The target was an antibiotic biosynthesis monooxygenase from Microbacteriaceae, possibly one domain of a longer protein. The binding site lay across a helical stretch and the neighbouring strand and loops.

Target sequence: MTTEHLIVVAIATAQAGREAELKSRLEGVATASWDEPGVVSYAVHDLRDAPGSFMMVEVYASQKAFDAHLETPHVTALIADLGSLVEGELVVHQGVATDFSHGPKGVL

The starting design was a 72-residue minibinder with three helices: SRRAELRALARRVGKAFVRNFPNQQRDWRAVVRSIAESEGGEGFESPELEEEILRAALSAAEEVREERRRAQ

Backbone model:
Amino acid sequence: MTTEHLIVVAIATAQAGREAELKSRLEGVATASWDEPGVVSYAVHDLRDAPGSFMMVEVYASQKAFDAHLETPHVTALIADLGSLVEGELVVHQGVATDFSHGPKGVL
Amino acid sequence: SRRAELRALARRVGKAFVRNFPNQQRDWRAVVRSIAESEGGEGFESPELEEEILRAALSAAEEVREERRRAQ
């Protein structure tokens, strides 16, 4: 049932002076995302080597689950404000597990 | 006005989506319906308003796509 999990890694760098606000907004999105049935996990991390940058590690049950996530009010509200909160653009990568026999510690 | 606010928000969201997720497909009608919910409403007052807001988002998204094509 977990084949085709979509892993998303996103990095957001706050505009100067907006670090606490961005962190709070990302944590709010994470909290709301936990109510989505297609979200397996959604975790916000401080980026240790770049204070004011945050790394989200997200696991979706499917591509359709990620598509649905991007259409939620909690995500569209954040998207509307990225230009005032984030320096430049988000860095976003999407991936699926490689096609080998993953052990239990290799499954997200 | 709510109409003007929704139009401005839809344009902002349309541009931001394409800038931050340039290769992601999306259901733009679902996106604009989500915008209406974010503004404290449950939907649009009319199908005509929904269509107007949808076109605003699509037009803004296309502006960014054109900007990127010119940069290539």

On the target, Leu70, Ile79, Leu82, Leu90 and Val92 formed a hydrophobic patch, bordered by Pro73, Thr76, Ala80 and the acidic Asp67, Glu71 and Glu89. All structures and effects described here were computed, and none was measured in a laboratory. Every mutation was made in the binder, and each design was compared with the parent sequence, meaning the best one up to that point.

## Design 1: positions 20 and 27

In p.Asn20Ile, isoleucine replaced a first-helix residue that packed against target Leu82 and Leu90 and hydrogen-bonded to the Leu90 backbone. Alongside it, p.Asp27Val changed a loop residue whose backbone bonded to target Glu71, although their charges were alike. The design was predicted to bind much more weakly, and no reliable pose emerged. Isoleucine cannot make asparagine's side-chain hydrogen bonds, a possible cause, though either mutation could have been responsible.

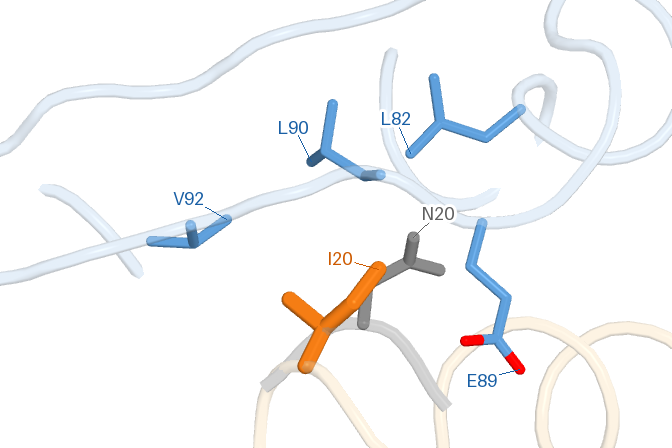
The p.Asn20Ile site by target Leu82, Glu89, Leu90 and Val92, with the old side chain gray, the new one orange and target residues blue. These views use one predicted model apiece and draw its polar contacts as dashes; a bond that most other predictions lack is treated as absent in the text.

## Design 2: position 12

Arg12, in the first helix, lay against target Ala80 and hydrogen-bonded to its backbone. With p.Arg12Phe, predicted binding was far weaker. The complex could not be modelled with confidence, perhaps because a phenyl ring offers no donor for that backbone carbonyl.

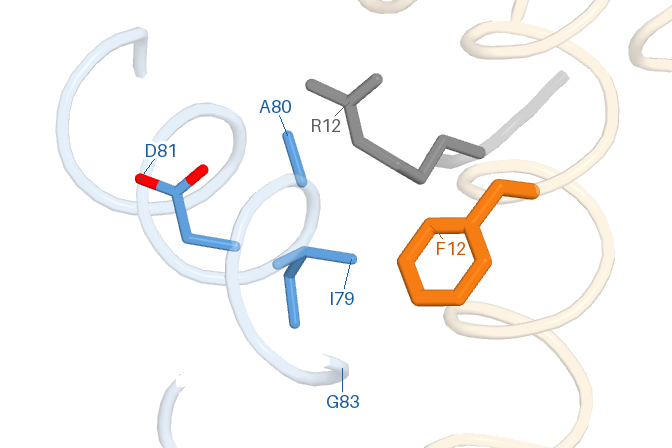
The p.Arg12Phe site by target Ile79, Ala80, Asp81 and Gly83.

## Design 3: positions 25 and 34

The mutation p.Gln25Asn shortened a loop residue that grazed target Asp67. Its partner, p.Ser34Tyr, enlarged a second-helix residue that bonded to the target's Glu71 backbone and rested on Pro73 and Thr76. Together they were predicted to weaken binding greatly. Asn25 made no lasting contact, and Tyr34 kept the packing without the hydrogen bond. Binder Arg26 gained bonds to target Leu70 and Thr76, but binder Arg12 and Ala30 lost their packing, suggesting that the ring crowded the interface.

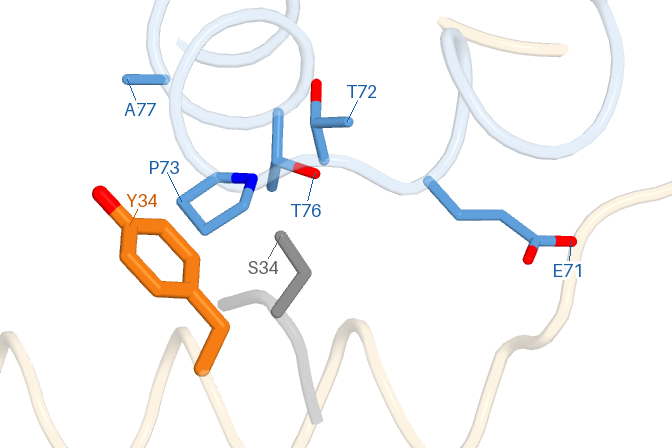
The p.Ser34Tyr site by target Glu71, Thr72, Pro73, Thr76 and Ala77.

## Design 4: position 24

The loop residue changed by p.Gln24Arg packed against target Phe66 and Leu70 and hydrogen-bonded to Asp67 and Gln94. This variant was predicted to bind more weakly. Arginine kept only the bond to Gln94 and formed no salt bridge with Asp67, so the longer side chain probably fitted less well.

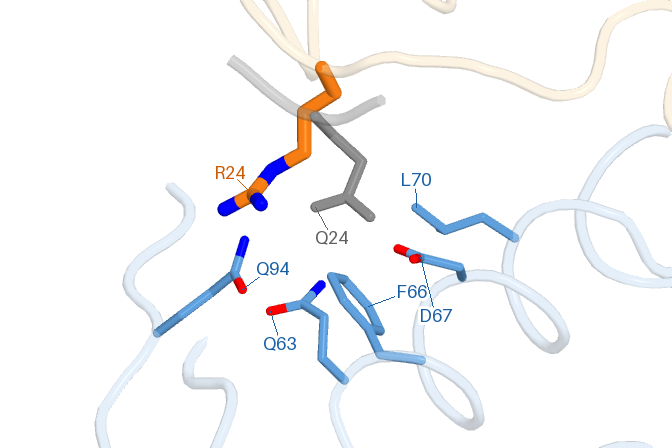
The p.Gln24Arg site by target Gln63, Phe66, Asp67, Leu70 and Gln94.

## Design 5: positions 26 and 34

Here p.Arg26Lys altered a loop residue that brushed target Glu71, and p.Ser34Leu replaced the serine bonded to that glutamate's backbone. Much weaker binding was predicted. Lys26 bonded to the target's Leu70 backbone and packed on Glu71, while Leu34 touched only Pro73. Binder Arg12 and Ala30 again lost their packing, which hinted that bulk at position 34 was the shared problem.

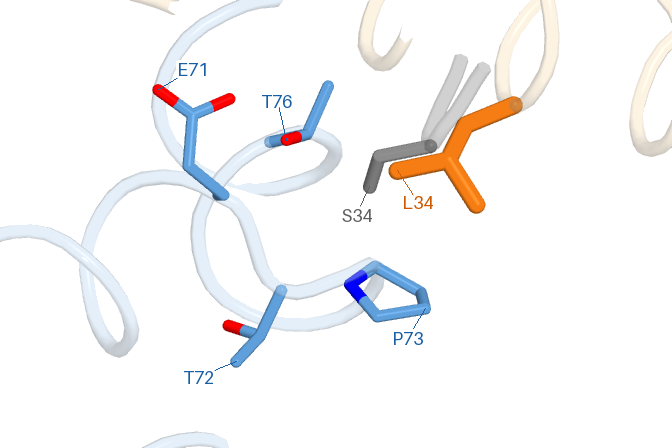
The p.Ser34Leu site by target Glu71, Thr72, Pro73 and Thr76.

## Design 6: positions 13 and 17

In the first helix, p.Val13Ala trimmed a residue lying on target Ala80, and p.Phe17Leu trimmed one lying on Leu70, Thr76 and Ile79. The pair was predicted to bind more tightly and became the parent sequence. Ala13 still met Ala80, Leu17 met only Ile79, and binder Arg19, Asn20 and Phe21 each lost some packing. The contacts did not explain the gain, although alanine does favor a helix more than valine does.

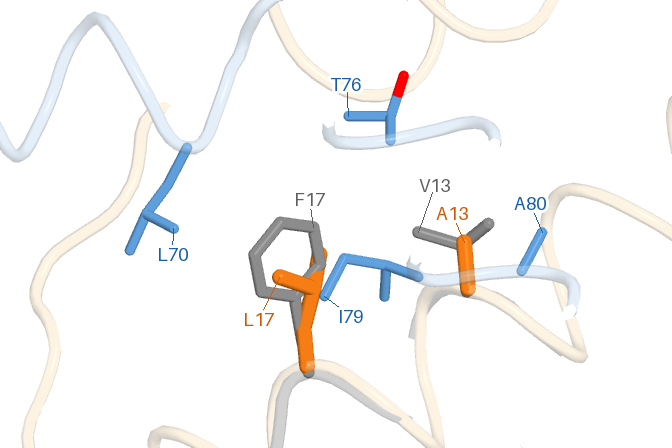
The p.Val13Ala and p.Phe17Leu sites by target Leu70, Thr76, Ile79 and Ala80.

## Design 7: positions 21 and 37

This design combined p.Phe21Thr, at a loop residue covering target Leu70, Leu90 and Val92, with p.Glu37Ile, at a second-helix residue touching Pro73. Predicted affinity fell sharply, and the binder found no dependable placement. Threonine was probably too small and polar to cover the hydrophobic patch, but its effect was not isolated.

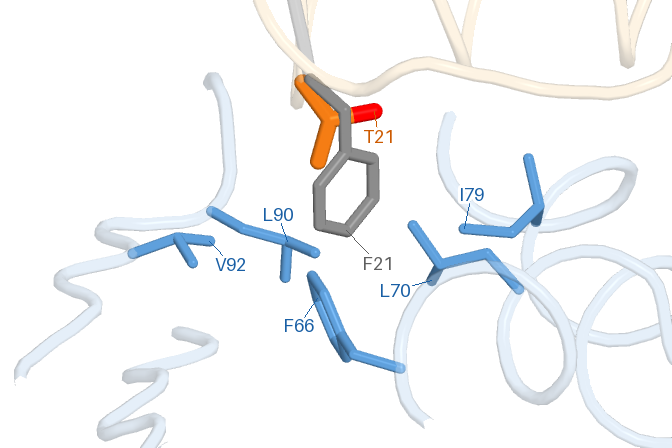
The p.Phe21Thr variant laid onto the earlier pose, by target Phe66, Leu70, Ile79, Leu90 and Val92.

## Design 8: position 12

The mutation p.Arg12Phe was tried on the new parent sequence, where arginine still packed and bonded at target Ala80. It was predicted to bind far more weakly. The binder shifted, bringing Phe12 against target Leu82, Gly83 and Val86 and binder Leu9 against Gly83 and Ser84. Binder Ala13, Ala16 and Asn20 lost their packing, so the arginine had probably helped hold the helix in register.

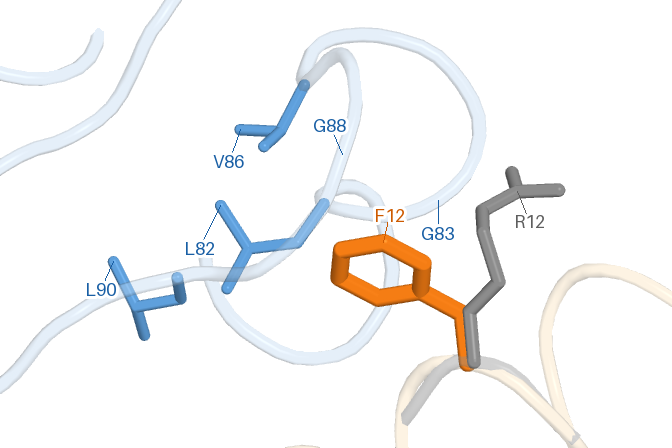
The p.Arg12Phe site, with the old binder laid onto the new pose, by target Leu82, Gly83, Val86, Gly88 and Leu90.

## Design 9: positions 13 and 68

With p.Ala13Pro, proline replaced the residue facing target Ala80, while p.Arg68Ser removed the third helix's salt bridge to target Glu89. The prediction was for much weaker binding, with no trustworthy pose. Both a proline-disrupted helix and the missing charge pair were plausible causes.

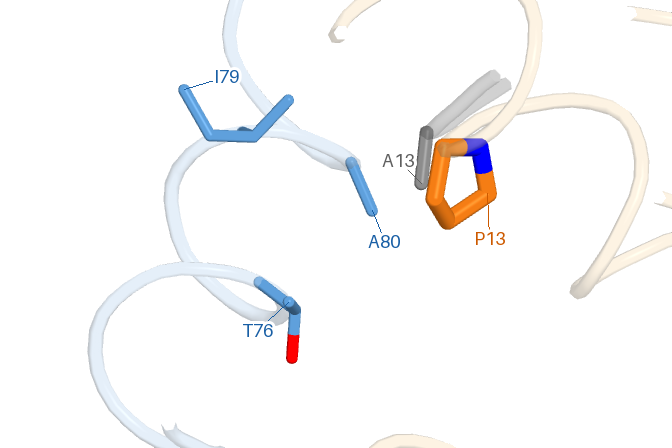
The p.Ala13Pro site by target Thr76, Ile79 and Ala80.

## Design 10: positions 24 and 30

Gln24, changed by p.Gln24Val, bonded to target Asp67 and touched Leu70; Ala30, changed by p.Ala30Leu, sat in the second helix against target Glu71. This combination was predicted to bind much more weakly. Val24 packed on Asp67 and Leu70 without a hydrogen bond, Leu30 remained on Glu71, and binder Arg12 lost its packing on target Ala80. Greasy side chains may have been poor partners for this acidic rim.

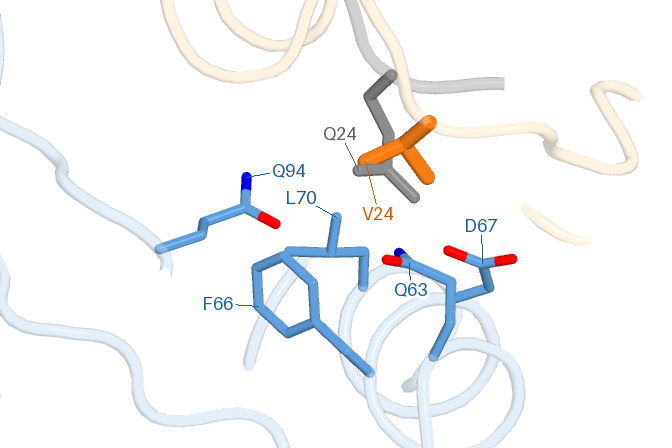
The p.Gln24Val site by target Gln63, Phe66, Asp67, Leu70 and Gln94.

## Design 11: positions 27 and 37

The mutations p.Asp27Leu and p.Glu37Arg replaced acidic residues that contacted target Glu71 and Pro73, respectively. Binding was predicted to be far weaker, and no convincing complex formed. Removing the like charge beside Glu71 was evidently not enough; aspartate may have helped shape the loop, though position 37 could equally have mattered.

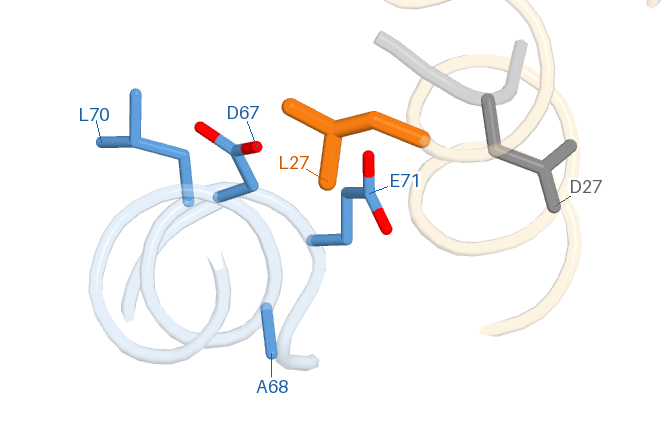
The p.Asp27Leu variant laid onto the earlier pose, by target Asp67, Ala68, Leu70 and Glu71.

## Design 12: positions 20 and 34

In p.Asn20Ile and p.Ser34Ile, isoleucine replaced residues that hydrogen-bonded to the target backbone at Leu90 and Glu71. A large loss of affinity was predicted. The pose was uncertain, plausibly because neither new side chain could supply such a bond.

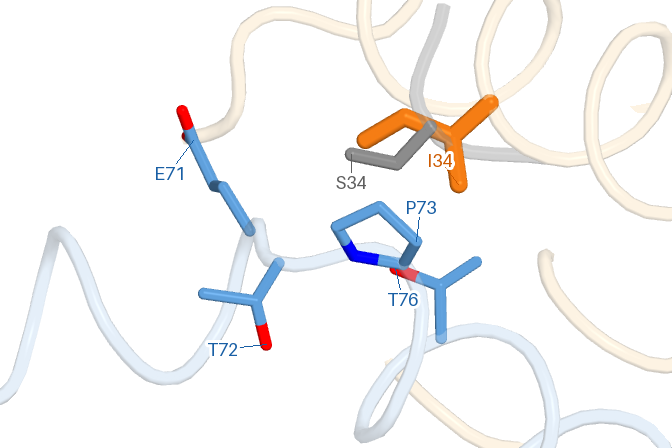
The p.Ser34Ile site by target Glu71, Thr72, Pro73 and Thr76.

## Design 13: position 35

The mutation p.Ile35Leu moved the branch point of a second-helix side chain that only skimmed target Thr76. The design was predicted to bind more tightly and was carried forward. Leu35 packed on Thr76, and binder Phe21 regained contact with target Ile79. Leucine's shape and greater helix preference probably let the surfaces settle together.

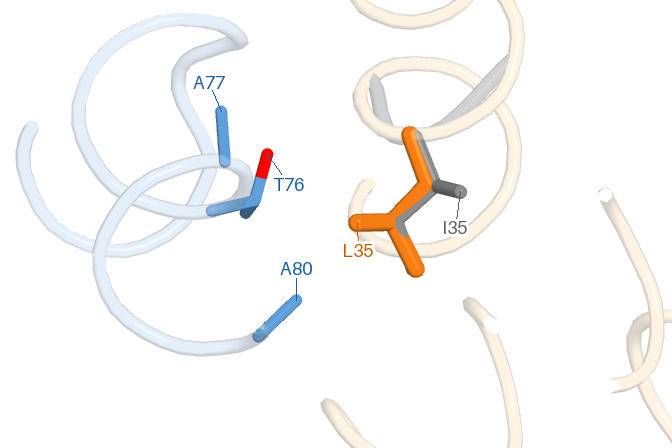
The p.Ile35Leu site by target Thr76, Ala77 and Ala80.

## Design 14: positions 17 and 26

Next, p.Leu17Phe restored the ring at a residue touching target Ile79, and p.Arg26Pro changed the loop residue at the fringe of Glu71. Tighter binding was predicted, and both mutations entered the parent sequence. Phe17 reached target Leu70 as well as Ile79, while Pro26 stayed peripheral. Binder Asn20 and Val31 gained packing on target Leu82 and Thr76, whereas binder Leu9 left Ala80 and Gln24 lost its bond to Asp67. Fuller coverage of the patch, a stiffer loop, or both may have helped.

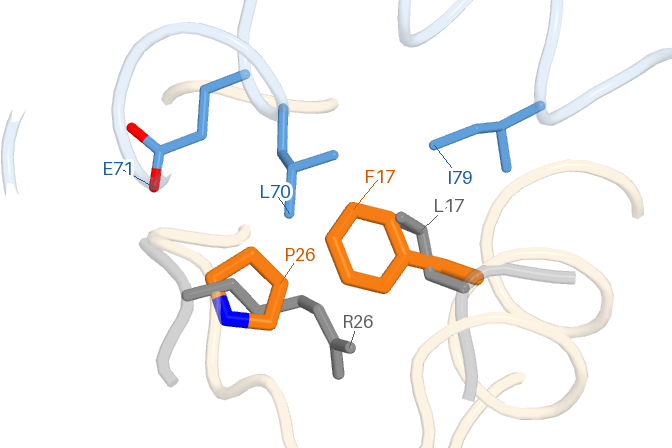
The p.Leu17Phe and p.Arg26Pro sites by target Leu70, Glu71 and Ile79.

## Design 15: positions 17 and 20

The mutation p.Phe17Ser removed the ring from target Leu70 and Ile79, and p.Asn20Asp put a charge at the residue meeting Leu82 and Leu90. The result was predicted to bind much more weakly and lacked a credible pose. Serine would leave the patch uncovered, and aspartate cannot donate to a backbone carbonyl; either might have sufficed.

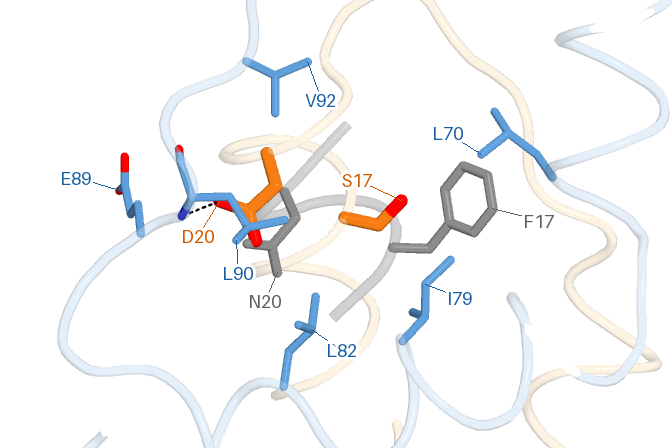
The p.Phe17Ser and p.Asn20Asp sites by target Leu70, Ile79, Leu82, Glu89, Leu90 and Val92.

## Design 16: position 34

On its own, p.Ser34His replaced the serine nestled among target Glu71, Pro73 and Thr76. Predicted binding weakened greatly, and the binder could not be placed reliably. Histidine can form hydrogen bonds, so size, shared with tyrosine, leucine and isoleucine, was the likely obstacle.

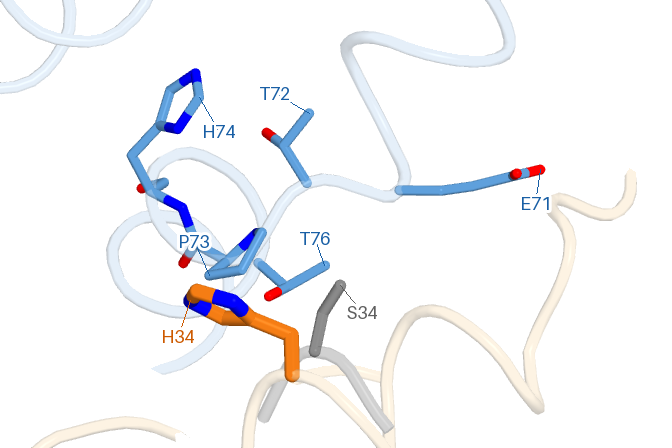
The p.Ser34His variant laid onto the earlier pose, by target Glu71, Thr72, Pro73, His74 and Thr76.

## Design 17: position 19

The first-helix residue altered by p.Arg19Tyr lay against target Glu89. The variant was predicted to bind far more weakly, with no well-defined complex. Positive charge near the glutamate may have mattered, although only packing had been seen there.

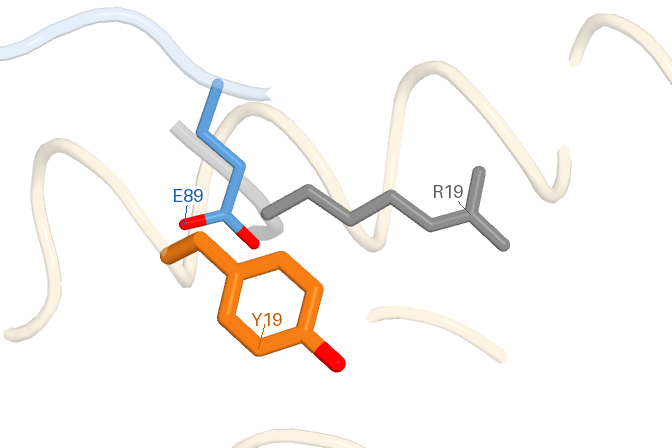
The p.Arg19Tyr site by target Glu89.

## The resulting binder

The best sequence was design 14: SRRAELRALARRAGKAFVRNFPNQQPDWRAVVRSLAESEGGEGFESPELEEEILRAALSAAEEVREERRRAQ

It differed from the start by p.Val13Ala, p.Arg26Pro and p.Ile35Leu, and was predicted to bind much more tightly, with a confidently modelled interface.

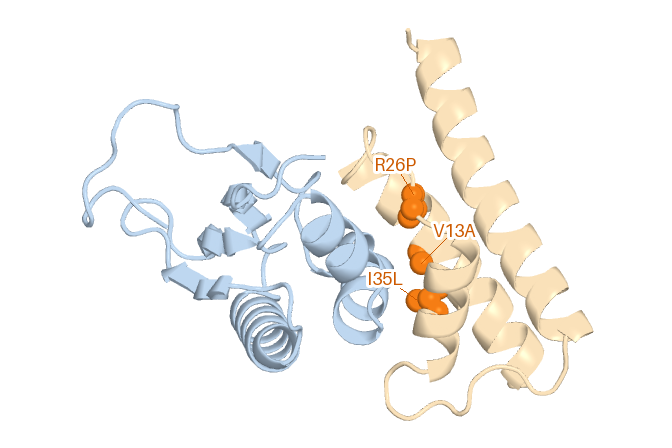
The whole final complex, with the target pale blue, the binder pale orange and side chains that differ from the start as orange spheres.

The predictions favored hydrophobic binder residues at positions 17 and 21 over the target's central patch, and leucine at 35 against target Thr76. Around these, they favored binder Arg12, Asn20 and Ser34, which bonded to the target backbone at Ala80, Leu90 and Glu71; Arg12 also ended in a salt bridge with target Asp81. Binder Arg19 and Arg68 flanked target Glu89, and glutamine suited position 24 better than arginine. Ala13 and Pro26 were gained, and Phe21, Asn20, Asp27 and Arg68 challenged, only in paired mutations, so their individual worth remained uncertain. The predictions argued against bulk at position 34, aromatic replacements for Arg12 or Arg19, small polar residues over the hydrophobic patch, and trading backbone hydrogen bonds for extra nonpolar surface.